# Mutating a nanobody against a DUF3850 domain

A phenylalanine sits on a β-strand of our target, a DUF3850 domain-containing protein, offering its flat, nonpolar ring to a binder. Around it lie neighbouring strands and the protein's N-terminus. Everything said here about structures and binding comes from computational prediction, not measurement.

The target sequence: MSNTVHKKILPEYFDLVKKGIKKFELRKDEDDIQVNDFLVLDEWNGKEYTGRYVAEQVVYVLRNASQYGLMEGYCIIGFY

The starting nanobody: EVQLVESGGGLVQTGGSLRLSCTASGSISIFDYMGWYRQVPGTQYELVAGILDDGRIRYEDSVKGRFTISRDNAKNTLYLQMNSLKPEDTGMYYCAGINFRENSKSWGQGTQVTVSS

Folding the sequences together gives this model.
Amino acid sequence: MSNTVHKKILPEYFDLVKKGIKKFELRKDEDDIQVNDFLVLDEWNGKEYTGRYVAEQVVYVLRNASQYGLMEGYCIIGFY
Amino acid sequence: EVQLVESGGGLVQTGGSLRLSCTASGSISIFDYMGWYRQVPGTQYELVAGILDDGRIRYEDSVKGRFTISRDNAKNTLYLQMNSLKPEDTGMYYCAGINFRENSKSWGQGTQVTVSS
Repeated sequence: MSNTVHKKILPEYFDLVKKGIKKFELRKDEDDIQVNDFLVLDEWNGKEYTGRYVAEQVVYVLRNASQYGLMEGYCIIGFY
Repeated sequence: EVQLVESGGGLVQTGGSLRLSCTASGSISIFDYMGWYRQVPGTQYELVAGILDDGRIRYEDSVKGRFTISRDNAKNTLYLQMNSLKPEDTGMYYCAGINFRENSKSWGQGTQVTVSS
């Protein structure tokens, strides 16, 4: 069964995800997020949560790509 | 707590059809996401089909065009119409619901689907 991972997101990037323009997140790989899990992005303005969130189902996770410039221990989470 | 109960499984020949139902003990409107998963014993659960409360639907590639997920809020029921069944569709089918804000999951007991050649 799919798991849910919550992450903070700044308003500028939140708006891009909600509009369907930004279809990925670059994050430290600390949650072992997998394809078909849900990434829930909770809008946080630098001081407090605004109450808005967006949920995306993960379709791809790029890991172990330091040869392409992705810092070790980080992943790129793709969603549709 | 909302309980989920699957039904509609059974034995069917290759090429046959089944309709699975997942009935909730309360309102399914509490779920932001509902989905069907399947497992052959000794393997990991596989997502078959899922539906978000905003209407987005996702199917596993192997079932696209053969299976249809639908949600009836008035009956508090999630459906899976399975057509053109193949032996590889055999497994225990589970209904699940997720509430994102509460980070909670509900998971049914499963219904067996067996497709004979």

Numbering runs sequentially along each chain, not by an antibody scheme. That phenylalanine is the target's Phe38, and at the outset the nanobody's Tyr33, Ile98 and Phe100 lay against it. Nanobody arginines 56 and 58 made polar contacts nearby, while the framework covered target Met1.

Every mutation was in the nanobody. Each variant was built from, and compared with, the best design so far, which we call the template.

## Ile98→Asn

In this model, Ile98→Asn appeared to leave binding about the same, and we kept the template. In CDR3, isoleucine had rested on target Ser2 and Phe38; the polar asparagine only grazed Thr4 and Phe38. Elsewhere, hydrogen bonds to target Asn3 and His6 gave way to one with Tyr53, so gains and losses may have balanced.

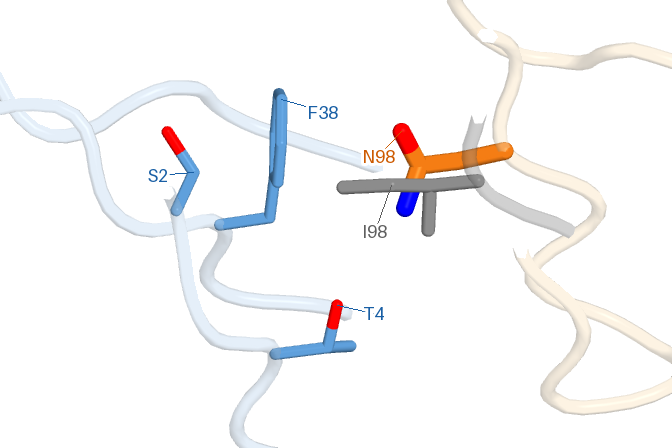
Ile98→Asn beside target Ser2, Thr4 and Phe38, with the old side chain gray, the new one orange and target residues blue. Throughout, dashed lines are the polar contacts of just the one model drawn; the description keeps to bonds found in a majority of the models.

## Leu52→Phe and Ser106→Lys

The variant with Leu52→Phe and Ser106→Lys was predicted to be the stronger binder, and became the template. In CDR2, leucine had hardly reached target Phe38, whereas phenylalanine lay against Phe38, Ala55 and Gln57. The nanobody's Tyr33 also gained a hydrogen bond to Gln57. Position 106, in CDR3, lost its faint touch on target Met1. The ring's broader packing is a plausible explanation, though neither mutation was tested alone.

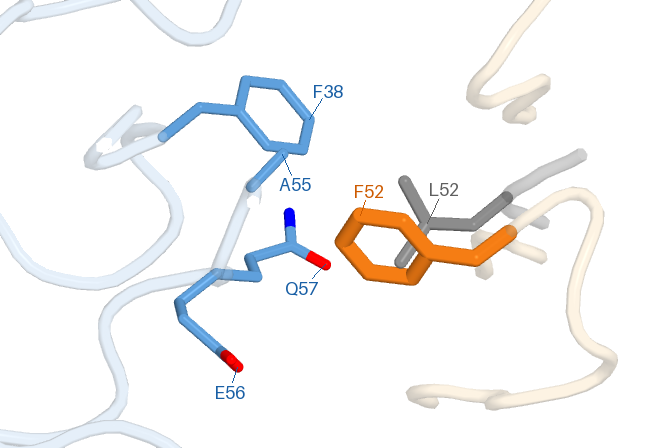
Leu52→Phe with target Phe38, Ala55, Glu56 and Gln57.

## Phe52→Tyr, Ile57→Thr and Lys105→Phe

Combining Phe52→Tyr, Ile57→Thr and Lys105→Phe was expected to weaken binding greatly, so the template stayed. The model could not place this variant reliably. Tyrosine added a hydroxyl to a packed ring, and phenylalanine could not reproduce Lys105's hydrogen bond to the backbone of target Ser2. Ile57 had made no lasting contact. We cannot separate their effects.

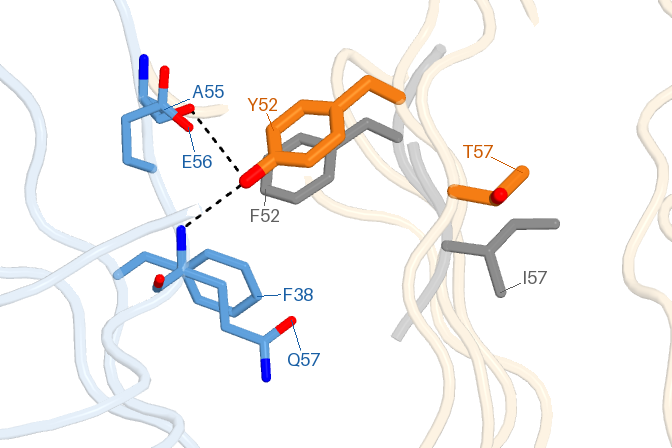
Phe52→Tyr and Ile57→Thr near target Phe38, Ala55, Glu56 and Gln57.

## Asp32→Glu, Ile98→Tyr and Phe100→Trp

Together, Asp32→Glu, Ile98→Tyr and Phe100→Trp appeared to improve modelled binding, and all were carried forward. In CDR1, the longer Glu32 kept aspartate's hydrogen bond to target Tyr53 and added packing against it. Tyr98 retained the contact with target Phe38 and also reached Ser2, hydrogen-bonding to its backbone. Trp100 covered the same patch as phenylalanine, adding a hydrogen bond to target Thr4. Any of these might have helped.

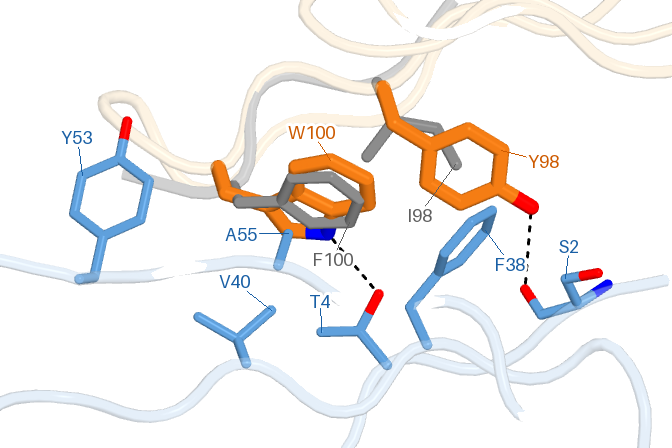
Phe100→Trp and Ile98→Tyr with target Ser2, Thr4, Phe38, Val40, Tyr53 and Ala55.

## Phe52→Trp

The Phe52→Trp variant was predicted to be a far weaker binder, and was dropped. Tryptophan still met target Phe38 and Gln57 but lost Ala55, and the nanobody's Tyr33 stopped packing against Gln57. The double ring may be too bulky to sit well here.

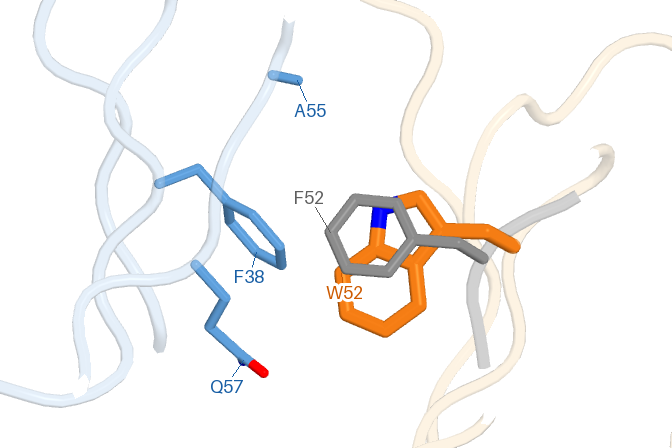
Phe52→Trp with target Phe38, Ala55 and Gln57.

## Tyr98→Asp

The Tyr98→Asp variant was computed to bind far less strongly, and the template stood. No dependable pose emerged. Tyrosine had spanned target Ser2 and Phe38; aspartate is short and charged. Since neutral asparagine was tolerated in an earlier background, charge beside Phe38 may have compounded the loss of the ring.

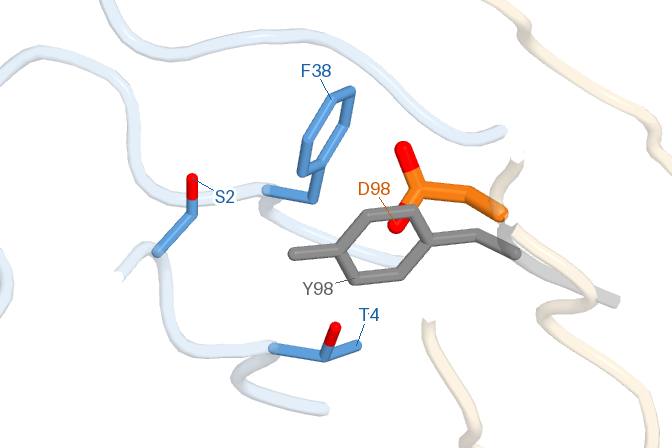
Tyr98→Asp near target Ser2, Thr4 and Phe38.

## Tyr33→Ser

In the model, Tyr33→Ser left the nanobody much worse at binding, and we set it aside. This CDR1 tyrosine had leaned on target Phe38 and Gln57 and hydrogen-bonded to the latter. With serine, the pose became uncertain. A hydroxyl without the ring presumably offered too little reach and surface.

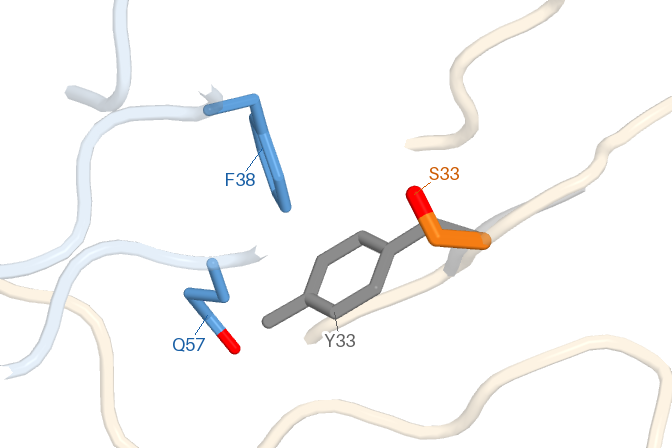
Tyr33→Ser near target Phe38 and Gln57, with the variant overlaid on the template's pose.

## Arg58→Gly, Tyr98→Pro and Arg101→Leu

The variant carrying Arg58→Gly, Tyr98→Pro and Arg101→Leu was computed to be far weaker, and was not kept. It had no trustworthy placement. Glycine removed a CDR2 side chain that had hydrogen-bonded to target Asn36 and lain along Gln57 and Val59. Proline removed Tyr98's ring and may have distorted CDR3, where Arg101's backbone had bonded to target Tyr53.

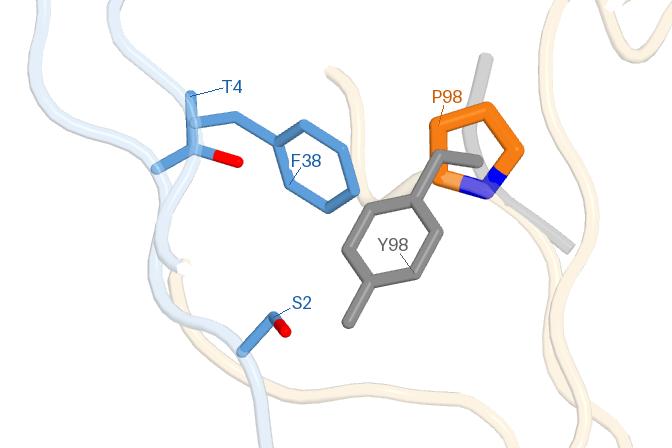
Tyr98→Pro near target Ser2, Thr4 and Phe38, with the variant superimposed on the template's pose.

## Trp100→Phe

The variant with the reversion Trp100→Phe was predicted to bind more strongly, and became the template. Phenylalanine gave up the hydrogen bond to target Thr4 but still covered Thr4, Phe38, Val40 and Ala55. Nearby, the nanobody's Arg101 regained packing on target Tyr53, and its Asn103 bonded to His6. Perhaps the smaller ring let CDR3 settle closer. This also suggests that the earlier triple mutation owed its gain to Glu32, Tyr98 or both.

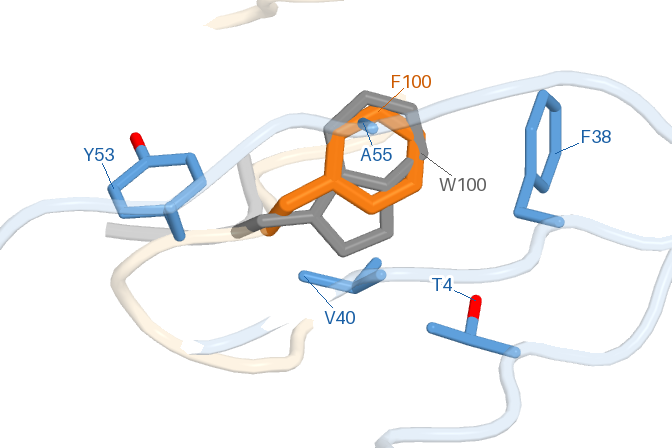
Trp100→Phe with target Thr4, Phe38, Val40, Tyr53 and Ala55.

## Glu32→Met, Phe52→Tyr and Arg56→Ser

With Glu32→Met, Phe52→Tyr and Arg56→Ser, modelled binding appeared far worse, so the template remained. Methionine touched target Tyr53 without hydrogen-bonding to it. Tyr52 bonded to the backbone of target Ala55 but left Phe38 and Gln57. Serine lost Arg56's salt bridge to target Glu56 and its bond to the Ala55 backbone. The nanobody shifted, and its new framework contacts apparently did not compensate.

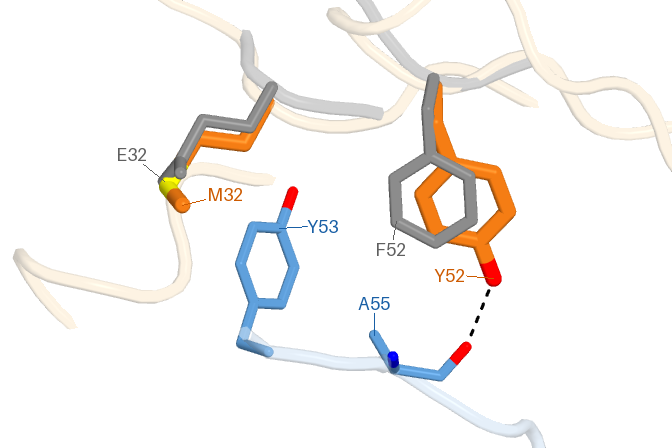
Phe52→Tyr and Glu32→Met near target Tyr53 and Ala55, with the old binder overlaid on the new pose.

## Tyr98→Leu and Asn103→Leu

The Tyr98→Leu and Asn103→Leu variant was predicted to be much the weaker binder, and was discarded. Leu98 kept target Phe38 but lost Ser2, while Leu103 rested against target His6 where asparagine had hydrogen-bonded. Framework Tyr45 and Tyr94 also left target Met1. Nonpolar packing seemingly could not replace the polar links near the target's N-terminus.

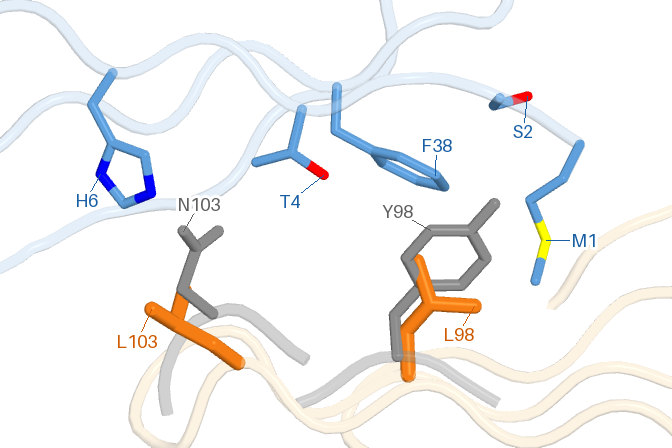
Tyr98→Leu and Asn103→Leu with target Met1, Ser2, Thr4, His6 and Phe38.

## Glu32→Asp and Arg58→Leu

Pairing Glu32→Asp with Arg58→Leu was predicted to reduce binding sharply, and we kept the template. Aspartate preserved glutamate's contacts with target Tyr53. Leucine, however, lost target Asn36 and Val59, keeping only Gln57, from which the nanobody's Tyr33 and Phe52 withdrew. That points toward position 58 without isolating it.

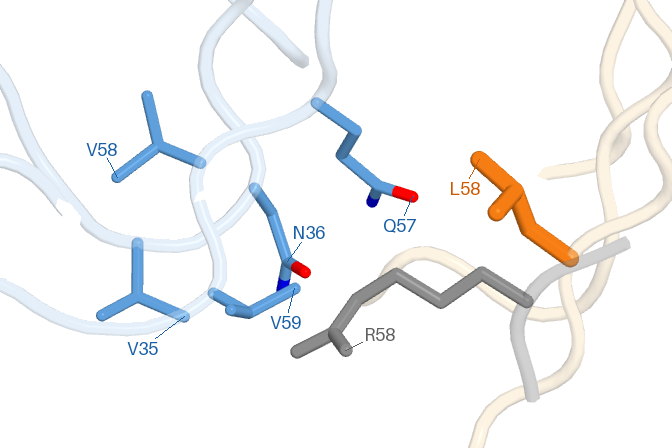
Arg58→Leu with target Val35, Asn36, Gln57, Val58 and Val59.

## Glu32→Ile and Arg58→Tyr

In this model, Glu32→Ile with Arg58→Tyr made binding far worse, and neither was retained. The prediction settled on no convincing pose. Isoleucine could not supply the hydrogen bond to target Tyr53, and a rigid tyrosine may not follow arginine's path to target Asn36.

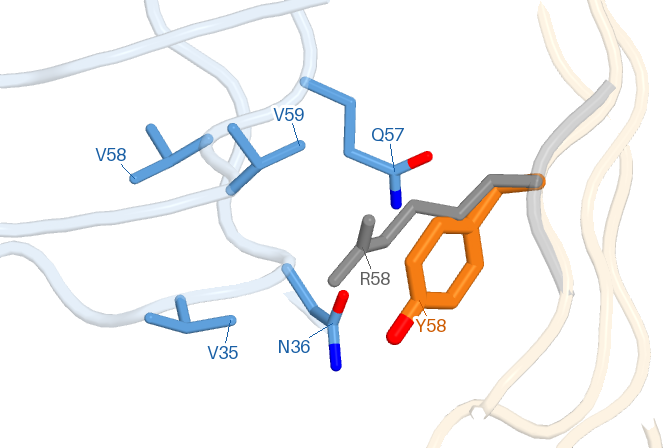
Arg58→Tyr near target Asn36, Gln57 and Val59, with the variant laid over the template's pose.

## Tyr33→Leu, Phe52→Leu and Asn103→Lys

The variant with Tyr33→Leu, Phe52→Leu and Asn103→Lys was expected to be far weaker, leaving the template unchanged. Its position on the target was unresolved. The leucines removed rings that had shared target Phe38 and Gln57, plausibly thinning the central packing, while lysine replaced the neutral partner of target His6.

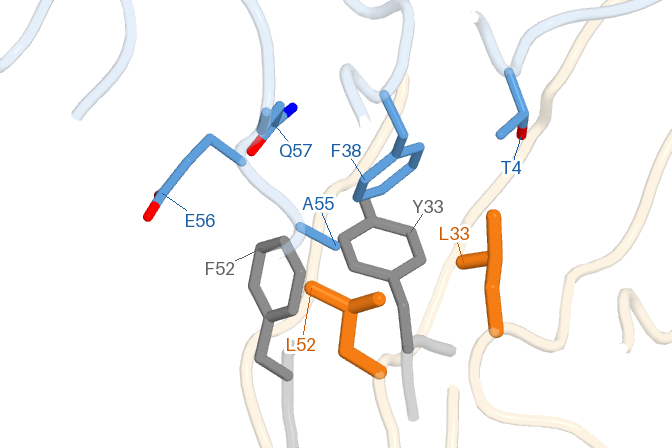
Phe52→Leu and Tyr33→Leu near target Phe38, Ala55 and Gln57.

## Arg58→Val

The Arg58→Val variant was predicted to bind less strongly, and was not adopted. Valine kept target Gln57 and picked up Tyr80, but lost Val59 and the hydrogen bond to Asn36. This single mutation suggests that arginine's length and polar tip matter here, consistent with the variants containing glycine, leucine or tyrosine.

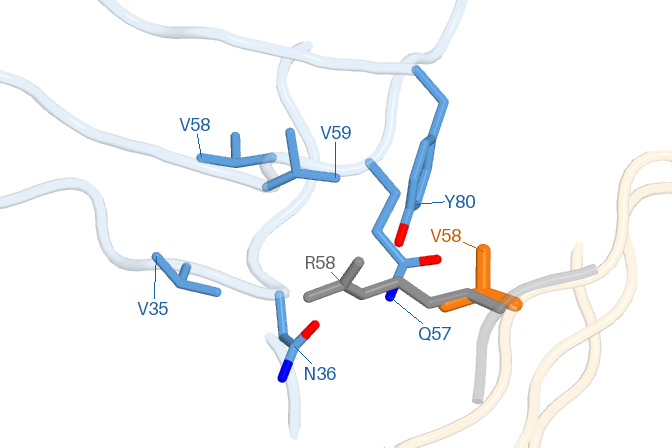
Arg58→Val with target Asn36, Gln57, Val59 and Tyr80.

## Phe52→Ser and Lys105→Glu

Phe52→Ser with Lys105→Glu appeared to make modelled binding much poorer, so the template stayed. No reliable complex was predicted. Serine removed the ring lying on target Phe38, Ala55 and Gln57. Glutamate reversed the charge beside the backbone of target Ser2 and, unlike lysine, would not normally donate a hydrogen bond.

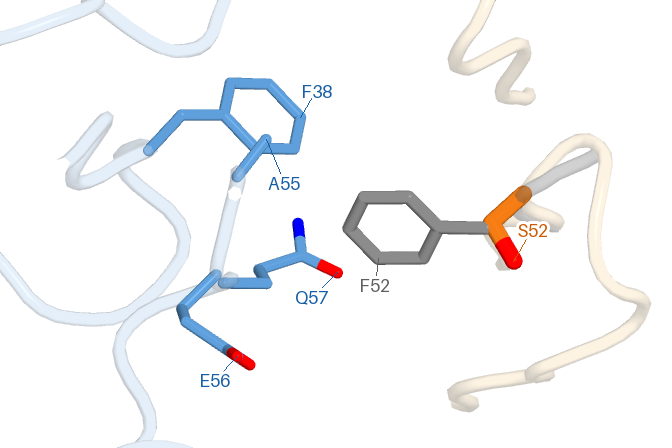
Phe52→Ser near target Phe38, Ala55 and Gln57, with the variant overlaid on the template's pose.

## Phe100→Ser and Asn103→Gln

The Phe100→Ser and Asn103→Gln variant was predicted to be a much weaker binder, and was dropped. The model could not position it with confidence. Glutamine merely lengthened the amide that had bonded to target His6. Serine stripped away the ring covering target Thr4, Phe38, Val40 and Ala55, making it the likelier cause.

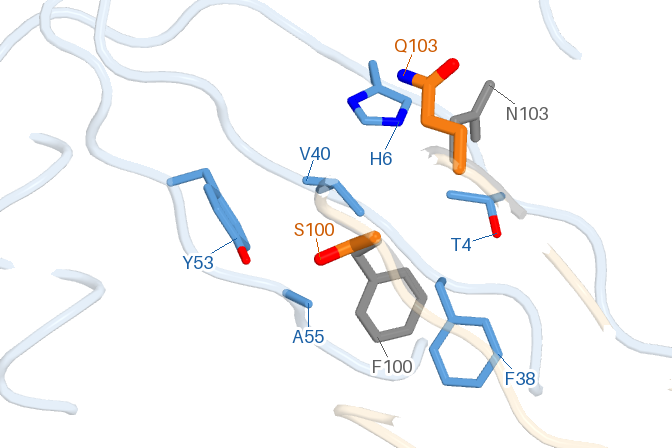
Phe100→Ser and Asn103→Gln near target Thr4, His6, Phe38 and Val40, with the variant superimposed on the template's pose.

## Glu32→Phe and Phe52→Arg

The variant with Glu32→Phe and Phe52→Arg was expected to bind far less strongly, and the template held. Phe32 met target Tyr53 without a hydrogen bond. Arg52 abandoned the packing around target Phe38 for a salt bridge to Glu56, while the nanobody's Arg56 lost its own. The new bridge thus seems only to have displaced an existing one.

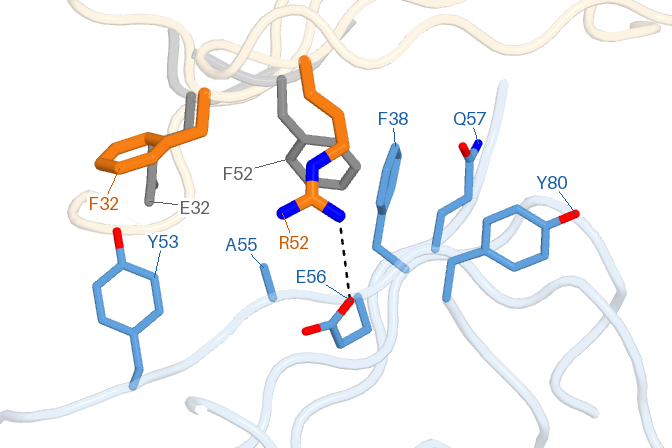
Phe52→Arg and Glu32→Phe with target Phe38, Tyr53, Ala55, Glu56 and Gln57.

## The resulting design

The best design was the template left by Trp100→Phe. It differed from the start by Asp32→Glu, Leu52→Phe, Ile98→Tyr and Ser106→Lys, and was predicted to bind far better, with a confidently modelled interface.

Its sequence: EVQLVESGGGLVQTGGSLRLSCTASGSISIFEYMGWYRQVPGTQYELVAGIFDDGRIRYEDSVKGRFTISRDNAKNTLYLQMNSLKPEDTGMYYCAGYNFRENSKKWGQGTQVTVSS

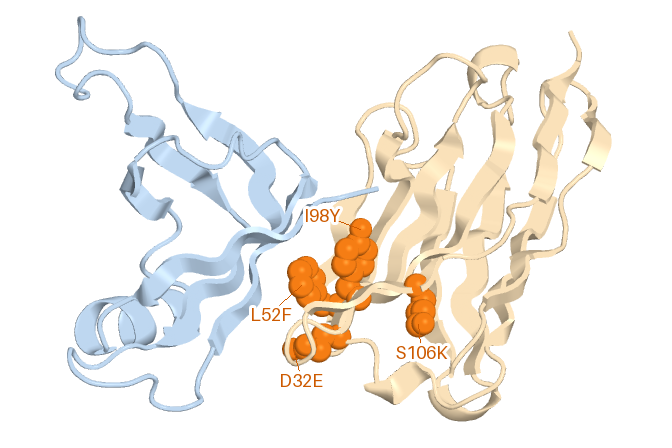
The final complex, with the target pale blue, the nanobody pale orange and side chains that differ from the start as orange spheres.

## What this target wants

The predictions favored aromatic rings gathered around target Phe38: tyrosines at nanobody positions 33 and 98, hydrogen-bonding to target Gln57 and the Ser2 backbone, and phenylalanines at 52 and 100. Bigger was not better, since tryptophan fared worse than phenylalanine at both.

Around that core, they favored polar side chains on the nanobody, most clearly Arg58 reaching target Asn36. Support for Glu32 at target Tyr53, Arg56 at Glu56, Asn103 at His6 and Lys105 at Ser2 was less direct, because those positions changed only in combinations. Framework aromatics covered target Met1 but were never mutated.

The predictions argued against putting small or charged residues into the aromatic core, and against trading the surrounding hydrogen bonds for purely nonpolar contact.